# Point replacements in a minibinder against shikimate dehydrogenase

The target is shikimate dehydrogenase from a Saprospiraceae bacterium.

Target sequence: MPHYGLLGNSLQHSFSKSYFENKWKLEGLIENKYSLFELNTSSDLRSFLARNRQLAGLNVTVPYKSVVIPFLDQLTHDAQTIGAVNCIKHHEGSWIGHNTDSSAFLSSLGHFLPQGFAAKALVCGTGGASKAVQHALKCLKIDFQLVSSTGNGIYYAELEQKWDPGWKLIINTTPLGMYPYLDSKPEIPYQKLDSSFLLYDLVYNPEKSLFLRLGANQGARVKNGLEMLHLQADLSWQFWNQ

Starting binder: SSLMDYMNESDRGDFSILIYYYKQYLKKAKEAKSEEEKKKAEKLKEKTIGMLKELIEKVRKRKAEIEAQ

Structure prediction before any mutation:
Amino acid sequence: MPHYGLLGNSLQHSFSKSYFENKWKLEGLIENKYSLFELNTSSDLRSFLARNRQLAGLNVTVPYKSVVIPFLDQLTHDAQTIGAVNCIKHHEGSWIGHNTDSSAFLSSLGHFLPQGFAAKALVCGTGGASKAVQHALKCLKIDFQLVSSTGNGIYYAELEQKWDPGWKLIINTTPLGMYPYLDSKPEIPYQKLDSSFLLYDLVYNPEKSLFLRLGANQGARVKNGLEMLHLQADLSWQFWNQ
Amino acid sequence: SSLMDYMNESDRGDFSILIYYYKQYLKKAKEAKSEEEKKKAEKLKEKTIGMLKELIEKVRKRKAEIEAQ
């Protein structure tokens, strides 16, 4: 009987668990199971994977998306290129890592972008979600600039002086604005935005983050991460079942 | 007060997911190329509606219990 799960450090909610359980109720796959696996330390990853070979598949969330990679037997090309894994399949004794975040974002972005989009992007954040977004932007041949609080890319404080009005697509990959920290946002110069800008927030709860609200107040078009969230789960299912 | 005010985090998650599936099956039914595909999509759409109704009824019962003290 197929058993799947989510691997992470702190799993206070279970979107993936709810997603698959509702799917399986609808499709009559009542023997399928989705469990939450909290690991407190990355040193437990090797023993976890060794003890749980009965699992058909796993999703992986923070903080383990990159650190799990040395313990896997194979990576798909995309996972290898991205350097982060959110999806693992057990196949004939092997653990195979994959990334469905990048292709989910690519598909969701395709629904959002106007036909003939030919501008550049500004990407807020440099973590695992950012890596998936960067990969998708490279596939679309959309040039981008990273901005972060750590200086990988440019600093937020530099944006006023270094502003490029060609950054028509602005993407938040950080948890800023995510419930319960509703008053936080990427510190971009919102007053420079207008109706020619598109803002995409990977945050989906709340549906309209402070980042998106401030952009919309300036006339920008906005999108949250809810579609991407559903798509990555659909793509995980496809990966587990070939 | 709105029924949404009586949904907990799990209810809100389930509601969002079921609305997503409803839309997917509605689209599949409209775009179906065979009667078999259309019937399958319609059946899943109806099951999704049924699950949404169960969720809404659960939340309505909670609201009634809270308002009755």

Every structure and outcome here comes from computational prediction, and none has been measured in an assay.

## K47D

The complex with the binder bearing K47D is predicted to be looser than with the starting design, our first template. The replacement reverses a charge on binder helix 2, but neither version docks reliably, so contacts cannot explain the loss.

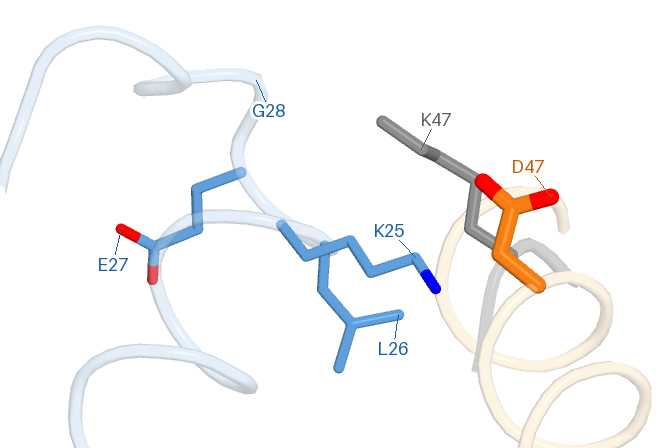
K47D, with the old side chain in gray, the new one in orange, and target Lys25, Leu26, Glu27 and Gly28 in blue. The close-ups each come from a single predicted structure, whose polar contacts are dashed; the description keeps to bonds found in a majority of the models.

## L18T

Introducing L18T is expected to lower binding. Threonine is smaller and less helix-friendly than leucine, which might matter in binder helix 1, though both poses are too uncertain to tell.

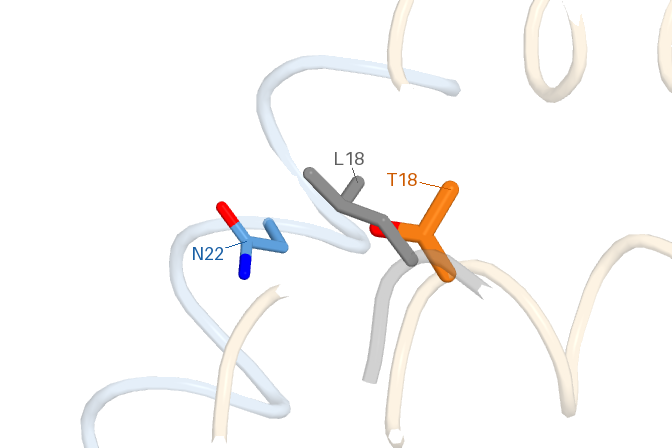
L18T beside target Asn22.

## K47E

Taken on its own, K47E appears to disfavor binding in the model. Again there is no dependable pose. Glutamate suits a helix better than aspartate, yet both lose ground, which suggests that the charge reversal is the problem.

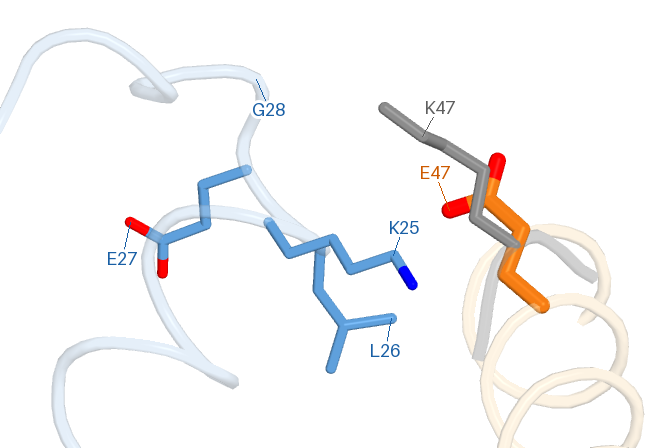
K47E with target Lys25, Leu26, Glu27 and Gly28.

## L18P

As for L18P, the binder ends up with weaker predicted binding. Proline lacks the backbone NH that a helix needs for hydrogen bonding, so it may distort helix 1, but the docking remains unresolved.

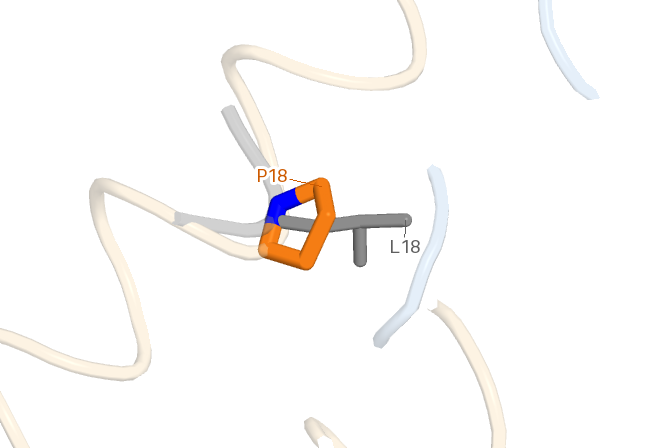
L18P, with the old binder laid onto the new pose and no target residue near enough to draw.

## Y20Q

Y20Q on the binder leaves predicted binding flat against the template. Neither the tyrosine nor the glutamine version settles convincingly on the target, so the tie says little about this helix 1 position. Tyr20 stays.

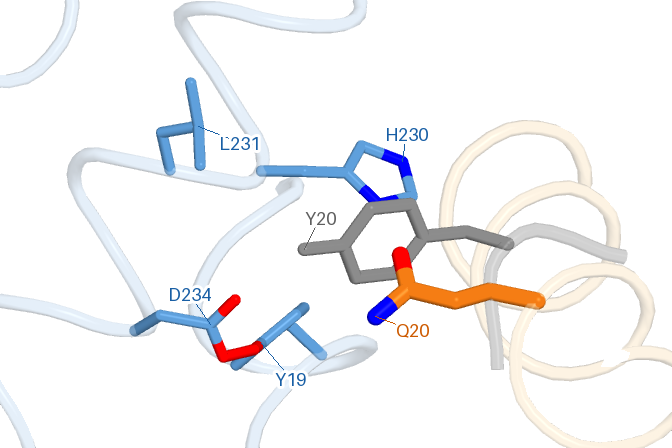
Y20Q with target Tyr19, His230, Leu231 and Asp234.

## E9Q

The modelled complex bearing E9Q is likely no tighter or looser than the template's. Binder Glu9 has no reliable placement to compare with, and the neutral Gln9 only grazes target Tyr179 and Asn205. The starting design remains the template.

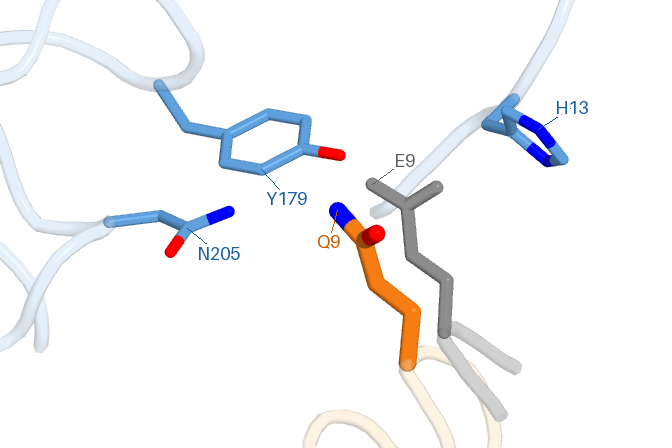
E9Q with target His13, Tyr179 and Asn205.

## Y21F

Introducing Y21F is predicted to raise binding greatly. With Tyr21 the binder's placement is uncertain, whereas Phe21 on helix 1 nestles against target Tyr19, Asn22, Lys23 and Leu26.

The only chemical difference is the loss of a hydroxyl. This face of the target helix offers an aromatic ring, a leucine and the hydrocarbon stem of a lysine. Plausibly, phenylalanine can sit there without the cost of stripping water from a polar group. This mutant becomes the template.

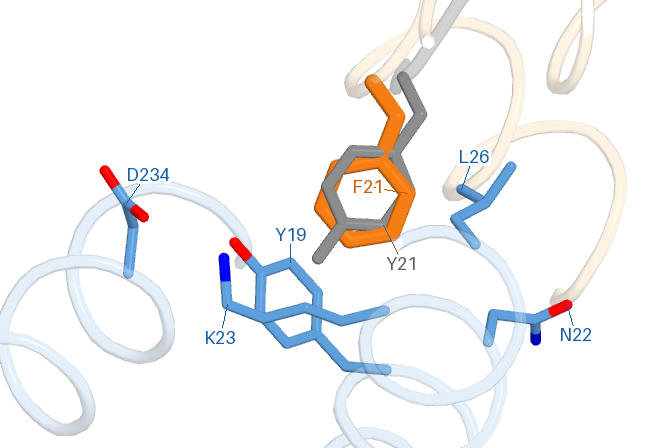
Y21F with target Tyr19, Asn22, Lys23, Leu26 and Asp234.

## K28R

By itself, K28R appears binding-neutral in the prediction. Neither side chain makes lasting contact with the target from this spot on helix 1, and the charge is conserved. Binder Tyr20 gains a hydrogen bond to target Asp234 without evident benefit, and the replacement is not kept.

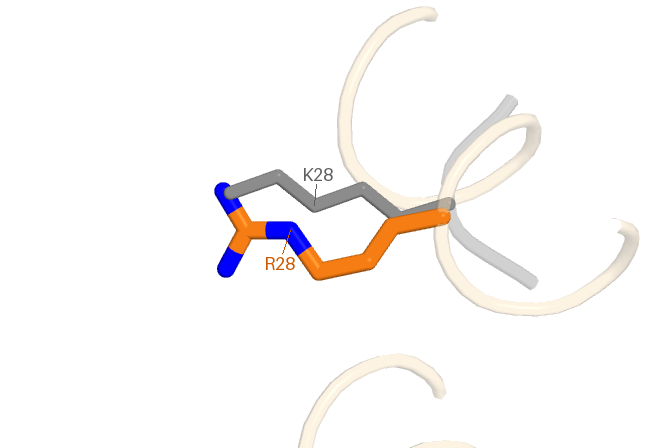
K28R, with no target residue close enough to show.

## I17Y

With I17Y, the binder ends up binding far worse in the model. On helix 1, Ile17 rests against target Phe15, Ser18, Tyr19 and Asn22. Tyrosine gives up Asn22 and reaches target Leu229 and His230.

New hydrogen bonds also form, from binder Asp14, Ser16 and Tyr20 to target Ser18, His230 and Asp234 respectively, so the contacts alone do not explain the drop. The large ring may simply fit this site poorly.

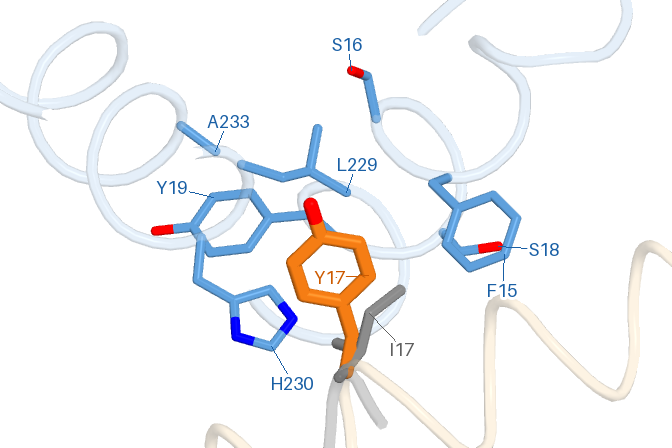
I17Y with target residues including Phe15, Ser18, Tyr19, Leu229 and His230.

## Y20I

Y20I on the binder sends predicted binding sharply down from the template. Binder Tyr20 lies against target Tyr19 and His230, while isoleucine keeps His230 but trades Tyr19 for Leu226. A new hydrogen bond from binder Gln24 to target His230 does not rescue it. The tyrosine ring probably bridges the two target rings in a way that a short, branched side chain cannot.

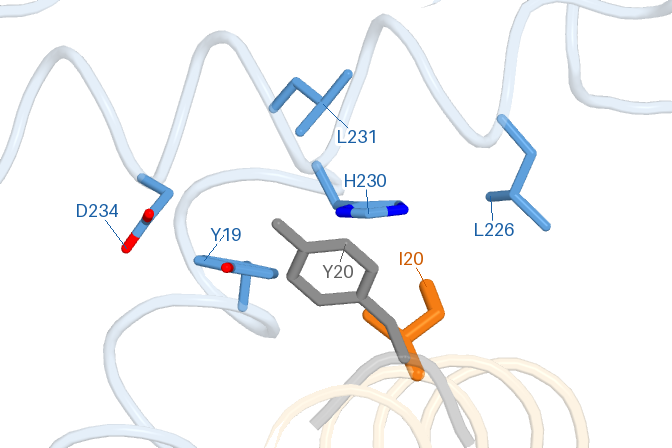
Y20I with target Tyr19, Leu226, His230, Leu231 and Asp234.

## T48W

The complex bearing T48W is predicted to be much looser than the template's. Thr48 on binder helix 2 just brushes target Leu26, and with tryptophan the binder no longer has a trustworthy pose. A light contact need not mean spare room, and the bulky indole may crowd the packing around Leu26.

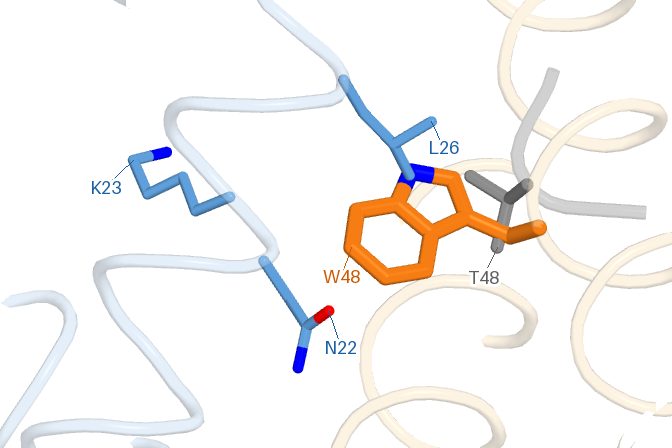
T48W with target Asn22, Lys23 and Leu26.

## Y20L

Introducing Y20L is expected to lower binding steeply. Like isoleucine, leucine meets target Leu226 and His230 and lets go of Tyr19. Binder Phe21 also changes partners, gaining target His230 and losing Asn22. Since leucine is a good helix former, the two mutants together suggest that the missing piece is tyrosine's ring or reach.

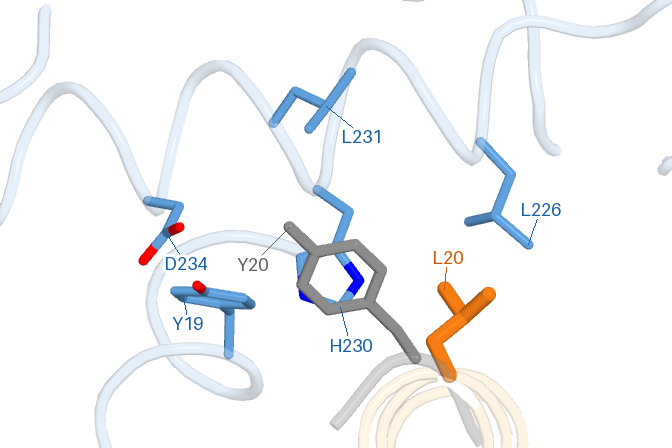
Y20L with target Tyr19, Leu226, His230, Leu231 and Asp234.

## M51K

Taken alone, M51K appears neutral for computed binding. Met51 on binder helix 2 leans on target Lys25 and Leu26, whereas lysine only skims Leu26. That packing seems dispensable here, but with nothing gained the template keeps methionine.

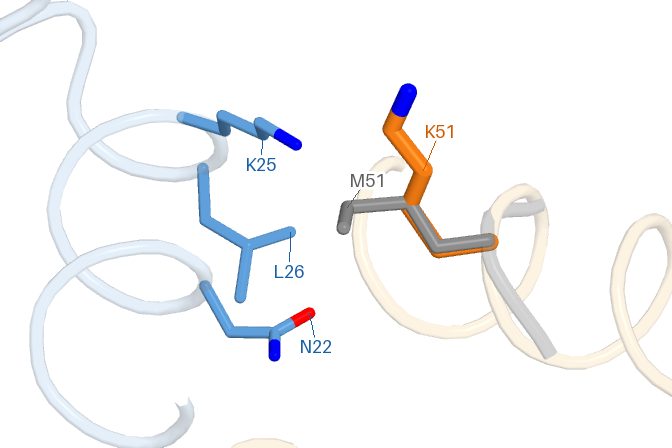
M51K with target Asn22, Lys25 and Leu26.

## Y25H

As for Y25H, the binder is predicted to bind worse. Tyr25 on helix 1 hydrogen-bonds to target Glu27, while the shorter histidine makes only glancing contact with target Leu26. Binder Leu44 gains packing against that leucine, and binder Glu54 forms a salt bridge with target Lys25, but these apparently do not make up for the tyrosine.

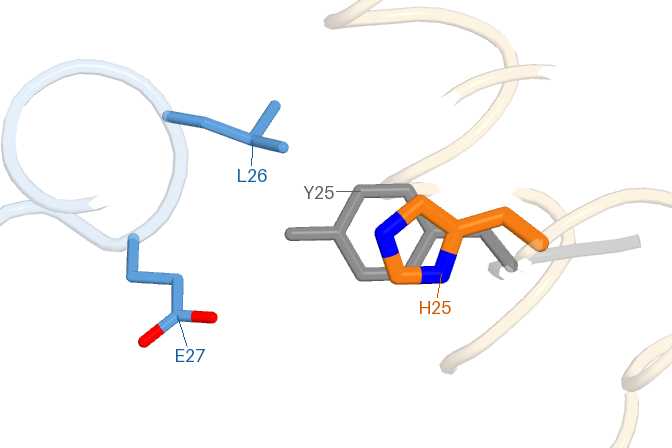
Y25H with target Leu26 and Glu27.

## K47R

K47R on the binder brings computed binding down relative to the template. Binder Lys47 hydrogen-bonds to the backbone of target Lys25 and Leu26 and lies along Leu26. Arginine retains only the bond to the Leu26 backbone. Positive charge alone therefore seems insufficient, and lysine's compact amine may fit the carbonyls near the end of this target helix better than a flat guanidinium does.

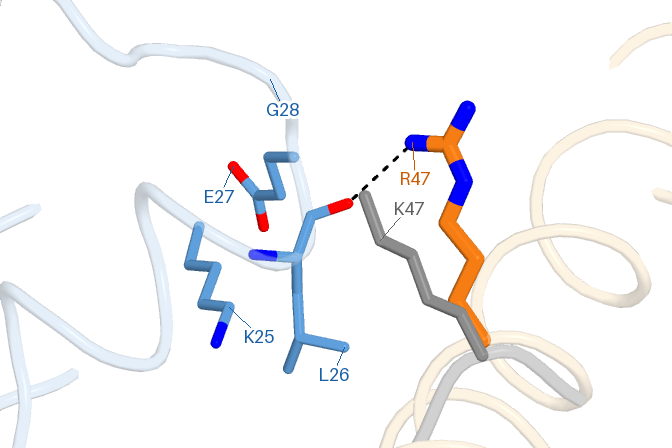
K47R with target Lys25, Leu26, Glu27 and Gly28.

## I17N

The modelled complex bearing I17N is likely tighter than the template's. Where Ile17 offers only packing, Asn17 hydrogen-bonds to the backbone of target Phe15 and to Ser18 and His230, while still touching Tyr19. Binder Asp14 gains hydrogen bonds to target Ser18, and binder Tyr20 bonds to target Asp234, although binder Tyr25 loses its link to target Glu27.

A small amide that both donates and accepts hydrogen bonds seems well matched to this partly polar site. Similar neighboring bonds appear in the much poorer I17Y mutant, which points to asparagine's own fit as the difference. The template now carries Y21F and I17N.

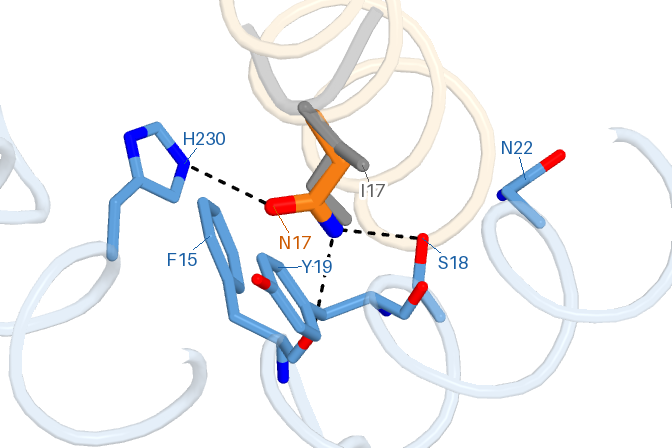
I17N with target Phe15, Ser18, Tyr19, Asn22 and His230.

## Y20Q alongside Asn17 and Phe21

Introducing Y20Q into this template is predicted to lower binding severely. Binder Tyr20 sits against target Tyr19, His230 and Asp234 and hydrogen-bonds to the last, while glutamine keeps only the His230 packing.

Binder Asp14 also loses its backbone hydrogen bond to target Ser18, and binder Leu18 and Met51 come away from target Asn22. New contacts, from binder Gln24 to target Tyr19 and from binder Tyr25 and Leu44 to target Glu27, do not compensate. The same replacement is neutral in the starting design, presumably because there is no settled interface there to disrupt.

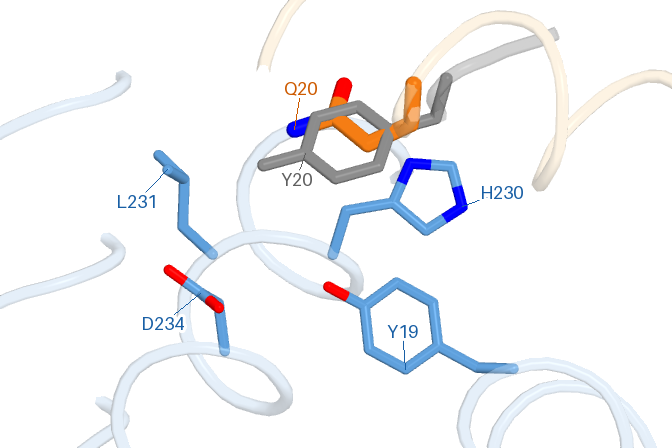
Y20Q in the Asn17 and Phe21 background, with target Tyr19, His230, Leu231 and Asp234.

## L44I

On its own, L44I appears to leave predicted binding about the same. On binder helix 2, Ile44 packs against target Leu26, which Leu44 hardly reaches. Binder Thr48 joins that packing, and binder Tyr25 regains its bond to target Glu27. However, binder Lys47 loses its bond to the Leu26 backbone, and binder Met51 leaves target Asn22. The changes may cancel out, and the template stands.

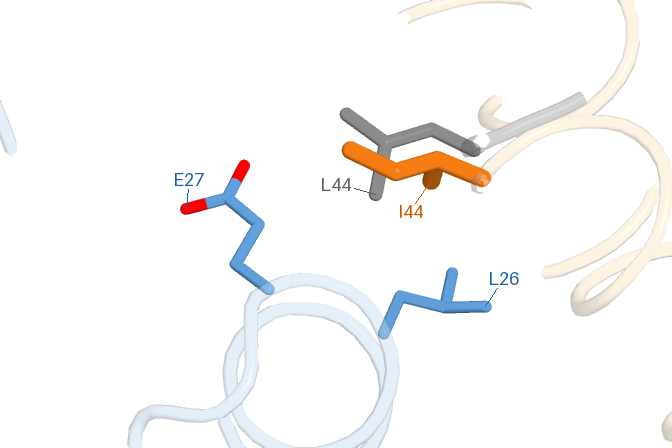
L44I with target Leu26 and Glu27.

## The resulting design and what the target wants

The best design carries Y21F and I17N. It is predicted to bind far better than the start, with a confidently modelled interface.

Final binder: SSLMDYMNESDRGDFSNLIYFYKQYLKKAKEAKSEEEKKKAEKLKEKTIGMLKELIEKVRKRKAEIEAQ

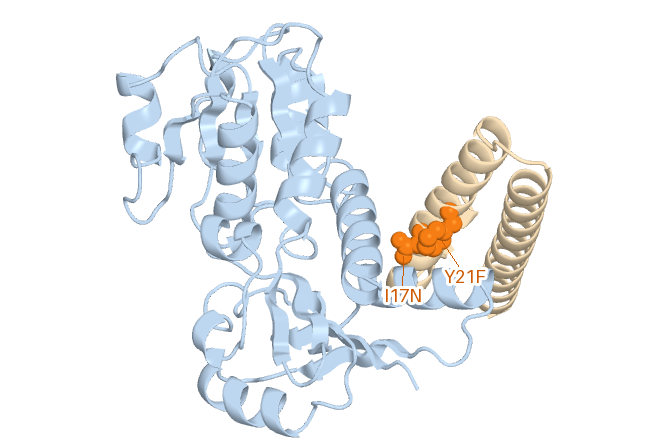
The whole final complex, with the target in pale blue, the binder in pale orange, and the I17N and Y21F side chains as orange spheres.

The predictions favor an interface built on binder positions 17, 20 and 21, along one face of helix 1. Position 21 prefers a ring without a hydroxyl against target Tyr19, Asn22, Lys23 and Leu26. Position 17 does best with a small amide that bonds to target Phe15, Ser18 and His230. Position 20 calls for tyrosine, spanning target Tyr19, His230 and Asp234.

Around that core, the models favor lysine at binder position 47, facing the backbone of target Lys25 and Leu26. They also prefer tyrosine to histidine at 25, though its bond to target Glu27 is not essential. Binder positions 9, 28, 44 and 51 each tolerate the one replacement tried.

The predictions argue against bulky aromatics at binder positions 17 and 48, aliphatic residues or glutamine at 20, threonine or proline at 18, and acids or arginine at 47. Extra contacts elsewhere are no guarantee of better predicted binding when the core fits less well.